Student: The target is a DUF3906 domain-containing protein from Bacillaceae: MNLYRFEVELEDTSVEVIVAASADEVAFDTAEKEVEKNYLKLPIISSITLLEKKPIKKAVGFVIE

The starting binder is a nanobody: ELQLVESGGGLVQAGGSLTVSCAASGDTFSIKRIGWSRQAPGKERELVAEIVRETTPKYADTVKGRFTISRDNAKNTLYLQMNSLKPEDTAMYYCAAMTRDGRGYRYRHWGQGTQVTVSG

A model of the two together, with the target as the first chain:
């Protein structure tokens, strides 16, 4: 189980998405789904980049600026 | 390398029908999402319809009930059947696919586009 931080680029902006998942493919798929849920219209996702990945063995987190 | 080539665009009268096609070649095994977007002059590009792996296709609200996306995996070809066309459907129609490229990265590949013009 890992905590993932992604940068997801849309056509006119970008957002960061944090995902807890057991595998990288599941994390990418989850990031896509979470972005789609956040918008009234279906967004065009241009790219998804994994920025950080941490194992969840104890309490973990990321600093988001 | 993934390549996407659209075809089938043209001029059609309002209320008419048209099918556009997208031939995919190269690294087609890595495709996770494939679909159609459109852009009219002076407007932002919008997602029209998309197939995500084996899930039910998704459609923009503006085309639901009028457009149907389908895929022929044997021919590596994606189709968009457009019925009950309106002048506001006039746009350049792009085929695009999102792939599982490389470690820690996914990105969307675009075709060149095919023009659909609906006169009214």

Where do they meet?

Tutor: The structures are predictions, and every outcome is computed from them rather than measured. Numbering is sequential along each chain, with no antibody scheme.

The target offers an acidic helical face, with Glu25, Asp29, Glu32 and Glu36 alongside Phe28. Next to it, a hydrophobic loop bearing Leu42, Ile44 and Ile45 leads into a strand from Ser46 to Leu50. The binder's CDR3 hydrogen-bonds to that strand's backbone through Gly104, Arg106 and Arg108. Its Arg33, Lys58 and Arg106 form salt bridges with the helix, while its Arg45, Leu47, Met98 and Trp110 cover the loop.

Student: Call the best design so far the template. What does changing the binder's tyrosine 107 to asparagine do?

Tutor: The design ranks far lower than the start. Tyr107, in CDR3, only brushes the target's Ser46 and Ser47, yet with asparagine the binder cannot be placed reliably. Such light contacts don't explain so large a drop.

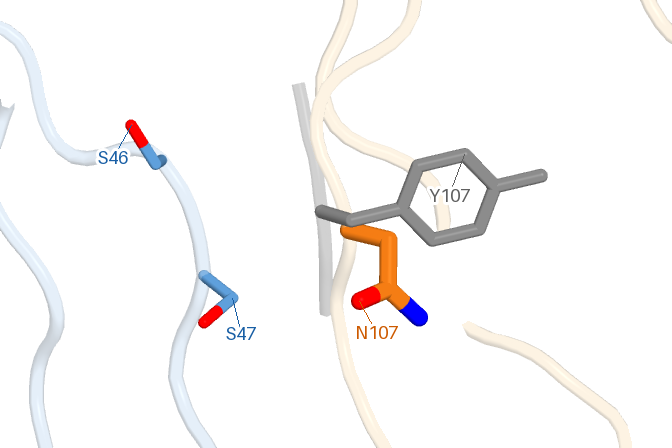
Tyrosine 107 to asparagine near Ser46 and Ser47, with the old side chain gray, the new one orange and target residues blue. Only one of the repeated predictions is pictured each time, with dashes for its possible hydrogen bonds; only those that persist from model to model count as bonds in the text.

Student: And arginine 106 to lysine?

Tutor: That is computed to be unfavorable. Arg106 forms salt bridges with the target's Glu25, Asp29 and Glu32, rests against Phe28 and shares a backbone hydrogen bond with Ile48. Lysine keeps the charge but leaves the binding geometry uncertain, perhaps because its amine cannot span the acids as arginine's broad guanidinium group does.

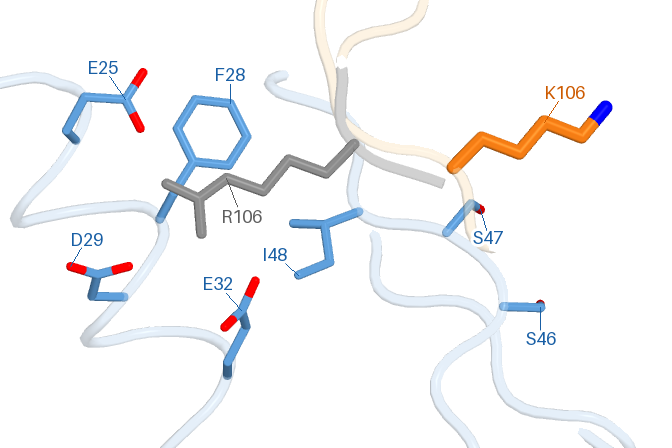
Arginine 106 to lysine, with the target's Glu25, Phe28, Asp29, Glu32 and Ile48.

Student: What about tyrosine 107 to leucine?

Tutor: This design ranks higher and becomes the template. Leucine grazes the target's Ser46 and Ser47 just as tyrosine does, while the binder's Met98 gains contact with Ser47. Given the asparagine result, a largely nonpolar side chain here may help CDR3 keep its shape.

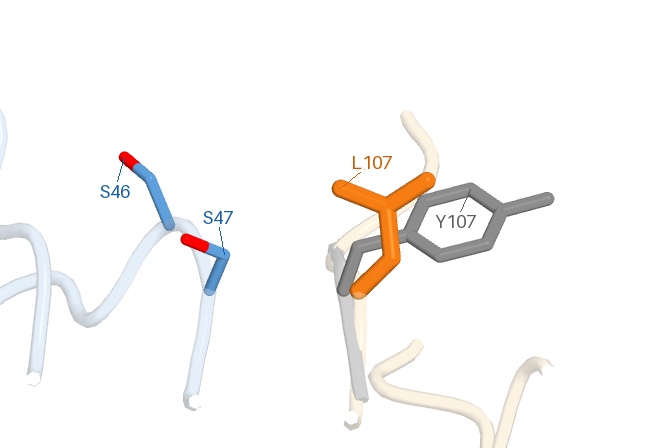
Tyrosine 107 to leucine beside the target's Ser46 and Ser47.

Student: How does arginine 106 to methionine fare?

Tutor: The modelled interaction gets weaker. Methionine lies against the target's Phe28 and Ile48 and keeps the backbone bond, but that packing apparently cannot replace arginine's salt bridges.

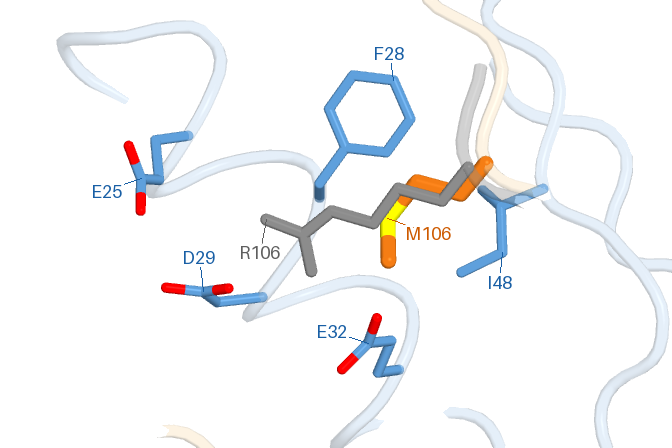
Arginine 106 to methionine, with the target's Phe28, Ile48 and nearby acids.

Student: Suppose we change glycine 104 to threonine and arginine 108 to glutamine.

Tutor: Together they are predicted to diminish binding sharply. Position 104 trades its backbone bond with the target's Leu50 for a hydrogen bond to Thr49, and position 108 loses its bonds to the target's Ile45 and Ser46. The binder shifts: its Arg103 now pairs with Leu50, and salt bridges from its Lys32 to Glu25 and its Arg33 to Glu36 disappear. Disturbed strand pairing is a plausible cause, but neither change can be singled out.

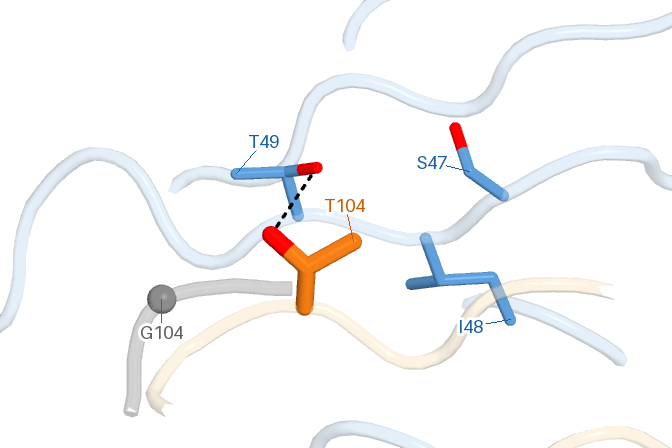
Glycine 104 to threonine near the target's Ser47, Ile48 and Thr49, with the old binder overlaid on the new pose.

Student: What of aspartate 101 to serine with tyrosine 105 to isoleucine?

Tutor: The pair is predicted to boost binding, and both join Leu107 in the template. Position 101 has no lasting target contact either way. Tyr105 rests on the target's Thr49, whereas isoleucine lightly skims Phe28, Ile48 and Thr49. These contacts don't explain the gain or show which CDR3 change provides it.

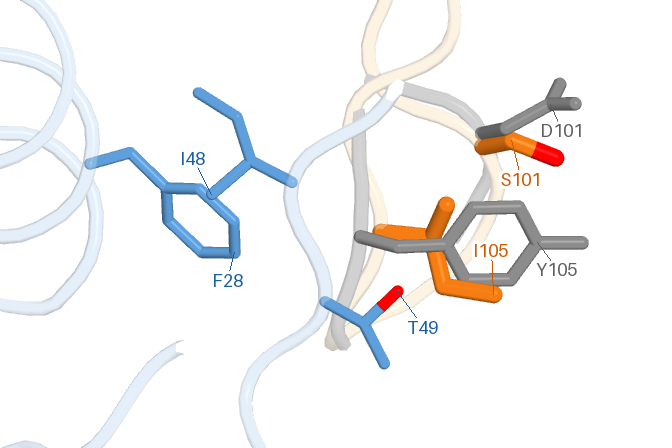
Tyrosine 105 to isoleucine and aspartate 101 to serine, with the target's Phe28, Ile48 and Thr49.

Student: And lysine 32 to valine with arginine 106 to threonine?

Tutor: That design is predicted to bind much more weakly. In CDR1, valine loses lysine's salt bridge to the target's Glu25. Thr106 keeps the Phe28 contact and backbone bond but bridges no acids. The binder's Arg53 picks up Glu25, yet removing two positive charges from beside an acidic helix probably outweighs that.

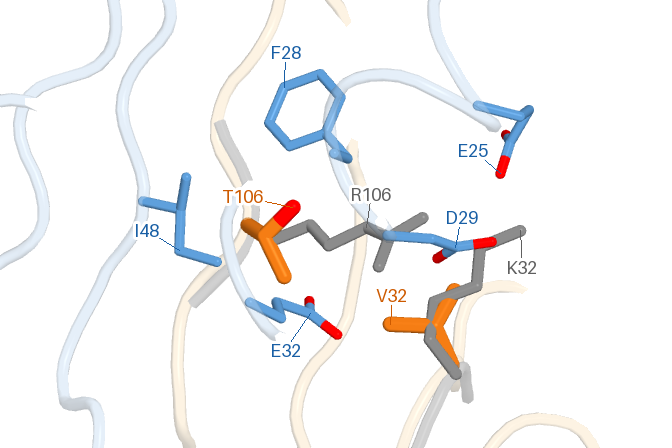
Arginine 106 to threonine and lysine 32 to valine, with the target's Glu25, Phe28, Asp29 and Glu32.

Student: What does arginine 106 to lysine do on the current template?

Tutor: It ranks far lower here. Arginine's network with the helix again gives way to a complex with no dependable arrangement, which suggests that positive charge alone is insufficient.

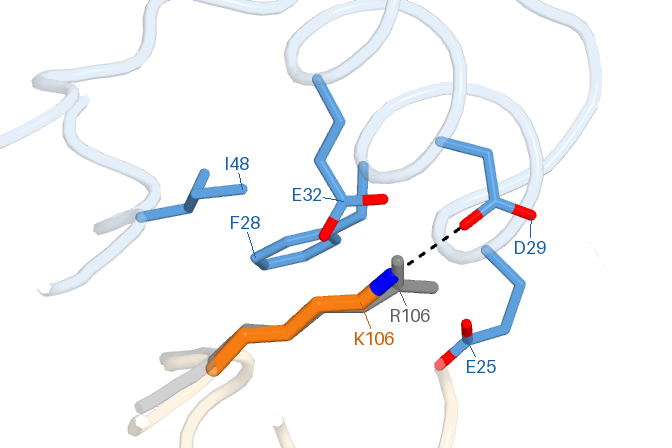
Arginine 106 to lysine, shown with the target's Glu25, Asp29 and Glu32.

Student: How about glycine 104 to leucine?

Tutor: The change is computed to be strongly unfavorable. Leucine retains the backbone bond with the target's Leu50 and even adds packing there, so the contacts don't account for it. Possibly CDR3 needs a backbone conformation that glycine adopts more easily.

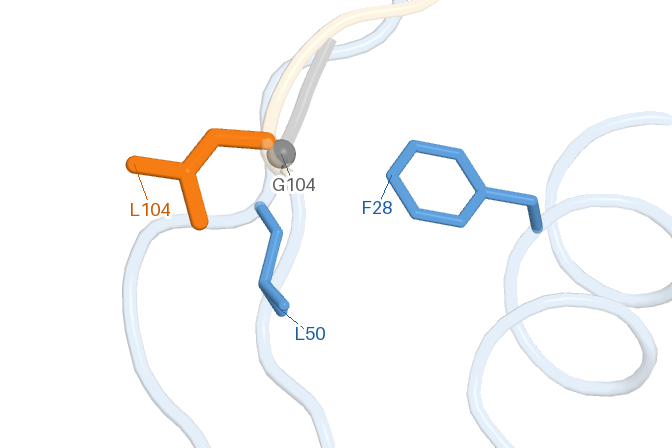
Glycine 104 to leucine, with the target's Phe28 and Leu50.

Student: What happens with arginine 33 to tyrosine plus isoleucine 105 to histidine?

Tutor: The modelled interaction gets weaker. In CDR1, Tyr33 still lies against the target's Glu32, but a hydrogen bond to it replaces the salt bridges with Glu32 and Glu36. His105 engages the target's Thr49 more closely than isoleucine, adding a hydrogen bond. The lost charge may dominate, though the two effects aren't separated.

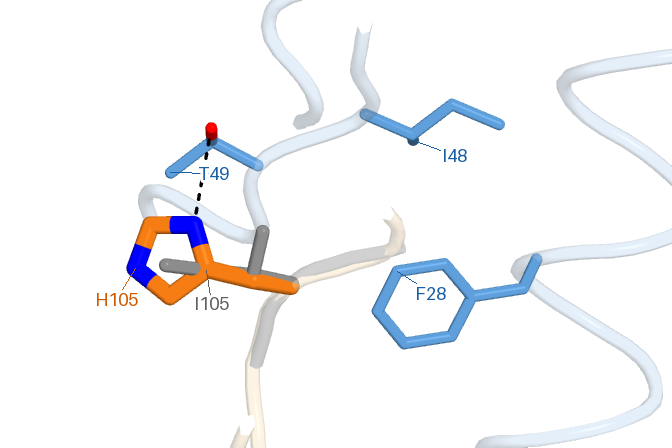
Isoleucine 105 to histidine near the target's Phe28, Ile48 and Thr49.

Student: And arginine 103 to tyrosine?

Tutor: This design is predicted to bind more tightly, so Tyr103 enters the template. At this CDR3 position arginine just grazes the target's Phe28, and tyrosine just grazes Leu50. Neither contact is substantial enough to explain the improvement.

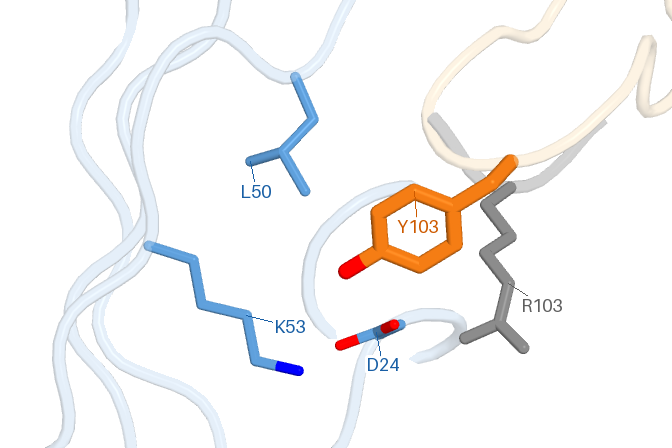
Arginine 103 to tyrosine, with the target's Asp24, Leu50 and Lys53.

Student: What about arginine 53 to glycine together with arginine 106 to leucine?

Tutor: They are predicted to diminish binding greatly. In CDR2, glycine gives up Arg53's salt bridges to the target's Glu25 and Asp29. Leu106 keeps its hold on Phe28 and the Ile48 backbone but also loses its bridges, likely leaving those acids short of partners.

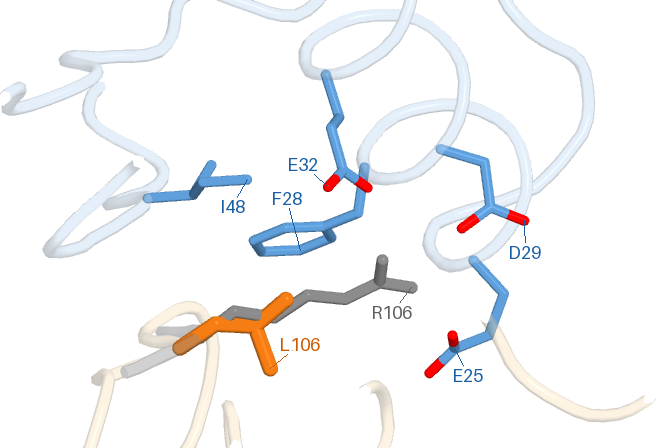
Arginine 106 to leucine, with the target's Glu25, Phe28, Asp29 and Glu32.

Student: How does arginine 108 to glutamine do alone?

Tutor: It ranks lower. Glutamine preserves the packing and backbone bond with the target's Ser46 but loses the hydrogen bond to Ile45's backbone, perhaps because it is shorter. The drop is milder than when Thr104 accompanies it, although the templates differ.

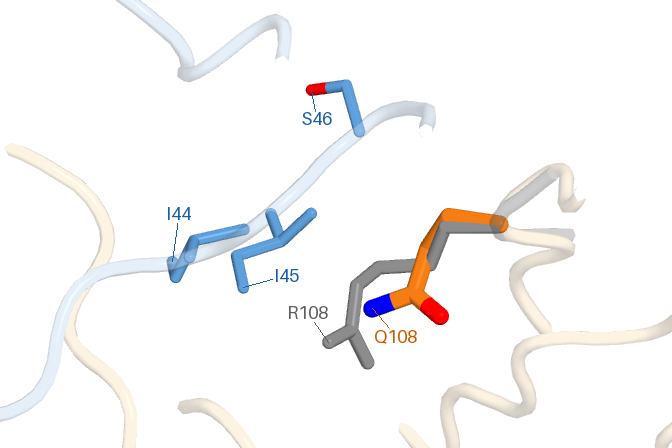
Arginine 108 to glutamine beside the target's Ile44, Ile45 and Ser46.

Student: And arginine 106 to tyrosine?

Tutor: The modelled interaction gets much weaker. Tyrosine meets the target's Phe28 and keeps the Ile48 backbone bond, and the binder's Tyr103 gains a hydrogen bond to Asp24. None of that seems to compensate for the missing salt bridges.

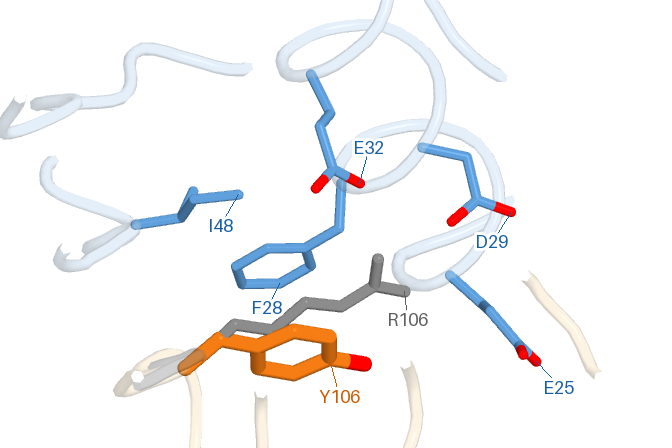
Arginine 106 to tyrosine, with the target's Phe28, Ile48 and neighboring acids.

Student: What if arginine 33 to histidine accompanies arginine 106 to tyrosine?

Tutor: That also ranks far below the template. His33 hydrogen-bonds to the target's Glu32 in place of the bridges to Glu32 and Glu36, and Tyr106 behaves as before. Since Tyr106 alone causes a large drop, histidine's share is unclear.

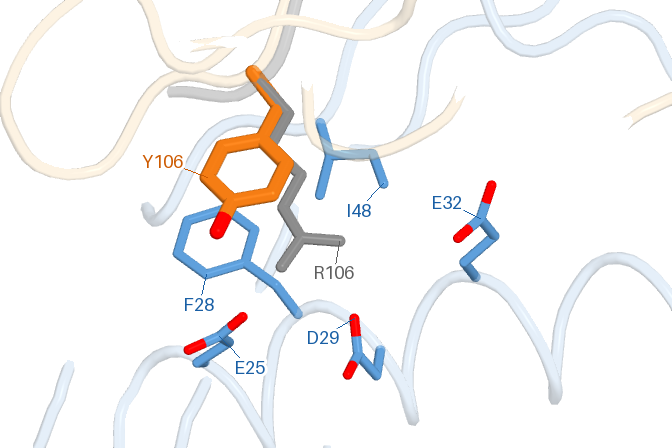
Arginine 106 to tyrosine near the target's Glu25, Phe28, Asp29 and Glu32.

Student: What does arginine 106 to glutamate do?

Tutor: Reversing the charge is computed to be highly unfavorable. The contacts with the target's Phe28 and Ile48 survive, but the salt bridges go, and the new carboxylate sits near Glu32, where repulsion is expected.

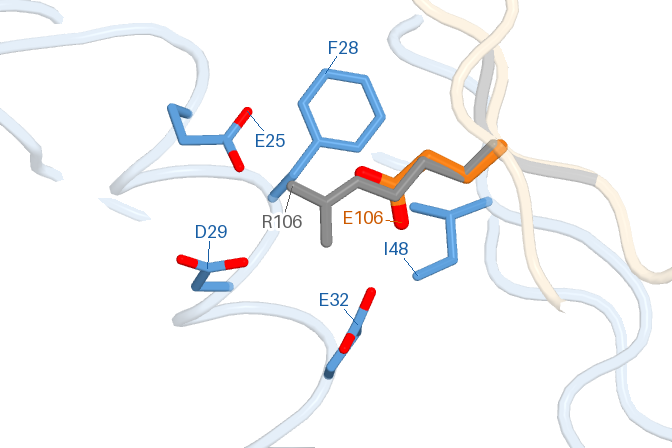
Arginine 106 to glutamate, with the target's Glu25, Asp29 and Glu32.

Student: And tyrosine 59 to tryptophan?

Tutor: It ranks about the same, so the template keeps tyrosine. Either ring at this CDR2 position only skims the target's Leu42. The binder's Lys58 adds packing against Glu36, with no evident benefit.

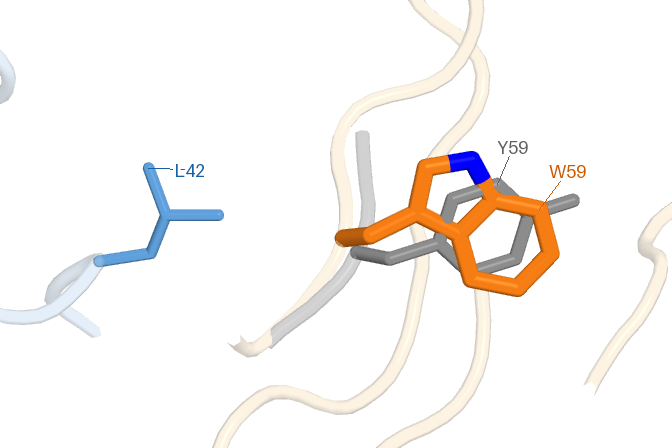
Tyrosine 59 to tryptophan beside the target's Leu42.

Student: How does arginine 106 to threonine fare by itself?

Tutor: The design is predicted to bind far more weakly. Threonine retains the target's Phe28 and Ile48 contacts without the salt bridges. This change is thus enough for a large drop even with the binder's Lys32 intact.

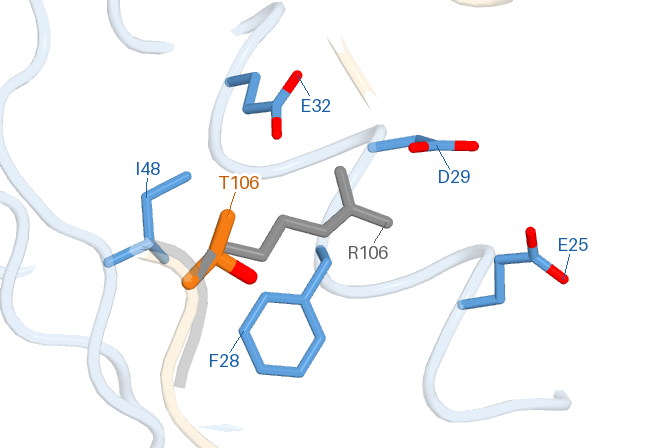
Arginine 106 to threonine, with the target's Phe28, Ile48 and nearby acids.

Student: And arginine 106 to leucine by itself?

Tutor: It ranks far lower, even with the binder's Arg53 present. Leucine nestles against the target's Phe28 and Ile48 and keeps the backbone bond but cannot pair with the acids. The binder's Glu50 also ends up near the target's Glu32, possibly adding repulsion.

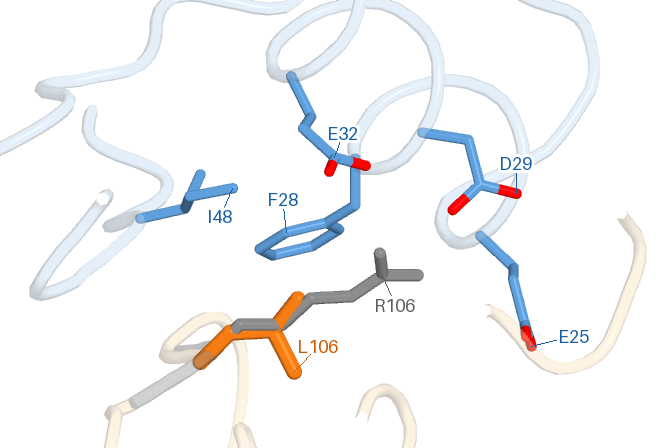
Arginine 106 to leucine near the target's Phe28, Glu32 and Ile48.

Student: Which design is best overall?

Tutor: The one combining aspartate 101 to serine, arginine 103 to tyrosine, tyrosine 105 to isoleucine and tyrosine 107 to leucine. It ranks far higher than the start, and its interface is predicted with confidence: ELQLVESGGGLVQAGGSLTVSCAASGDTFSIKRIGWSRQAPGKERELVAEIVRETTPKYADTVKGRFTISRDNAKNTLYLQMNSLKPEDTAMYYCAAMTRSGYGIRLRHWGQGTQVTVSG

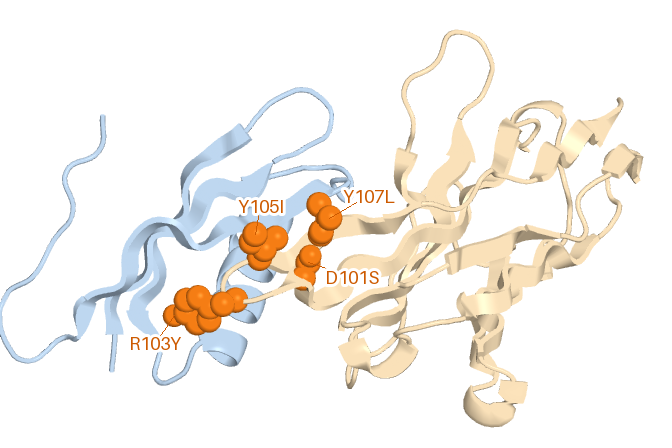
The whole final complex, with the target pale blue, the binder pale orange and side chains that differ from the start as orange spheres.

Student: So what does this target want from a binder?

Tutor: The predictions favor positive side chains facing the acidic helix, above all arginine at 106, which reaches Glu25, Asp29 and Glu32 while its backbone pairs with the strand. Every replacement tried there ranks lower, including lysine. The binder's Lys32, Arg33, Arg53 and Lys58 add salt bridges, though none is tested alone.

Along the strand, the predictions favor glycine at binder position 104 and arginine at 108. The binder's Arg45, Leu47, Met98 and Trp110 cover the hydrophobic loop but are never varied. At the lightly touching CDR3 positions, the preference is for Leu107, Tyr103, and Ile105 combined with Ser101, for reasons the contacts leave open.

They disfavor asparagine at 107, bulk at 104, glutamine at 108, and any trade of Arg106's salt bridges for hydrophobic packing or a negative charge.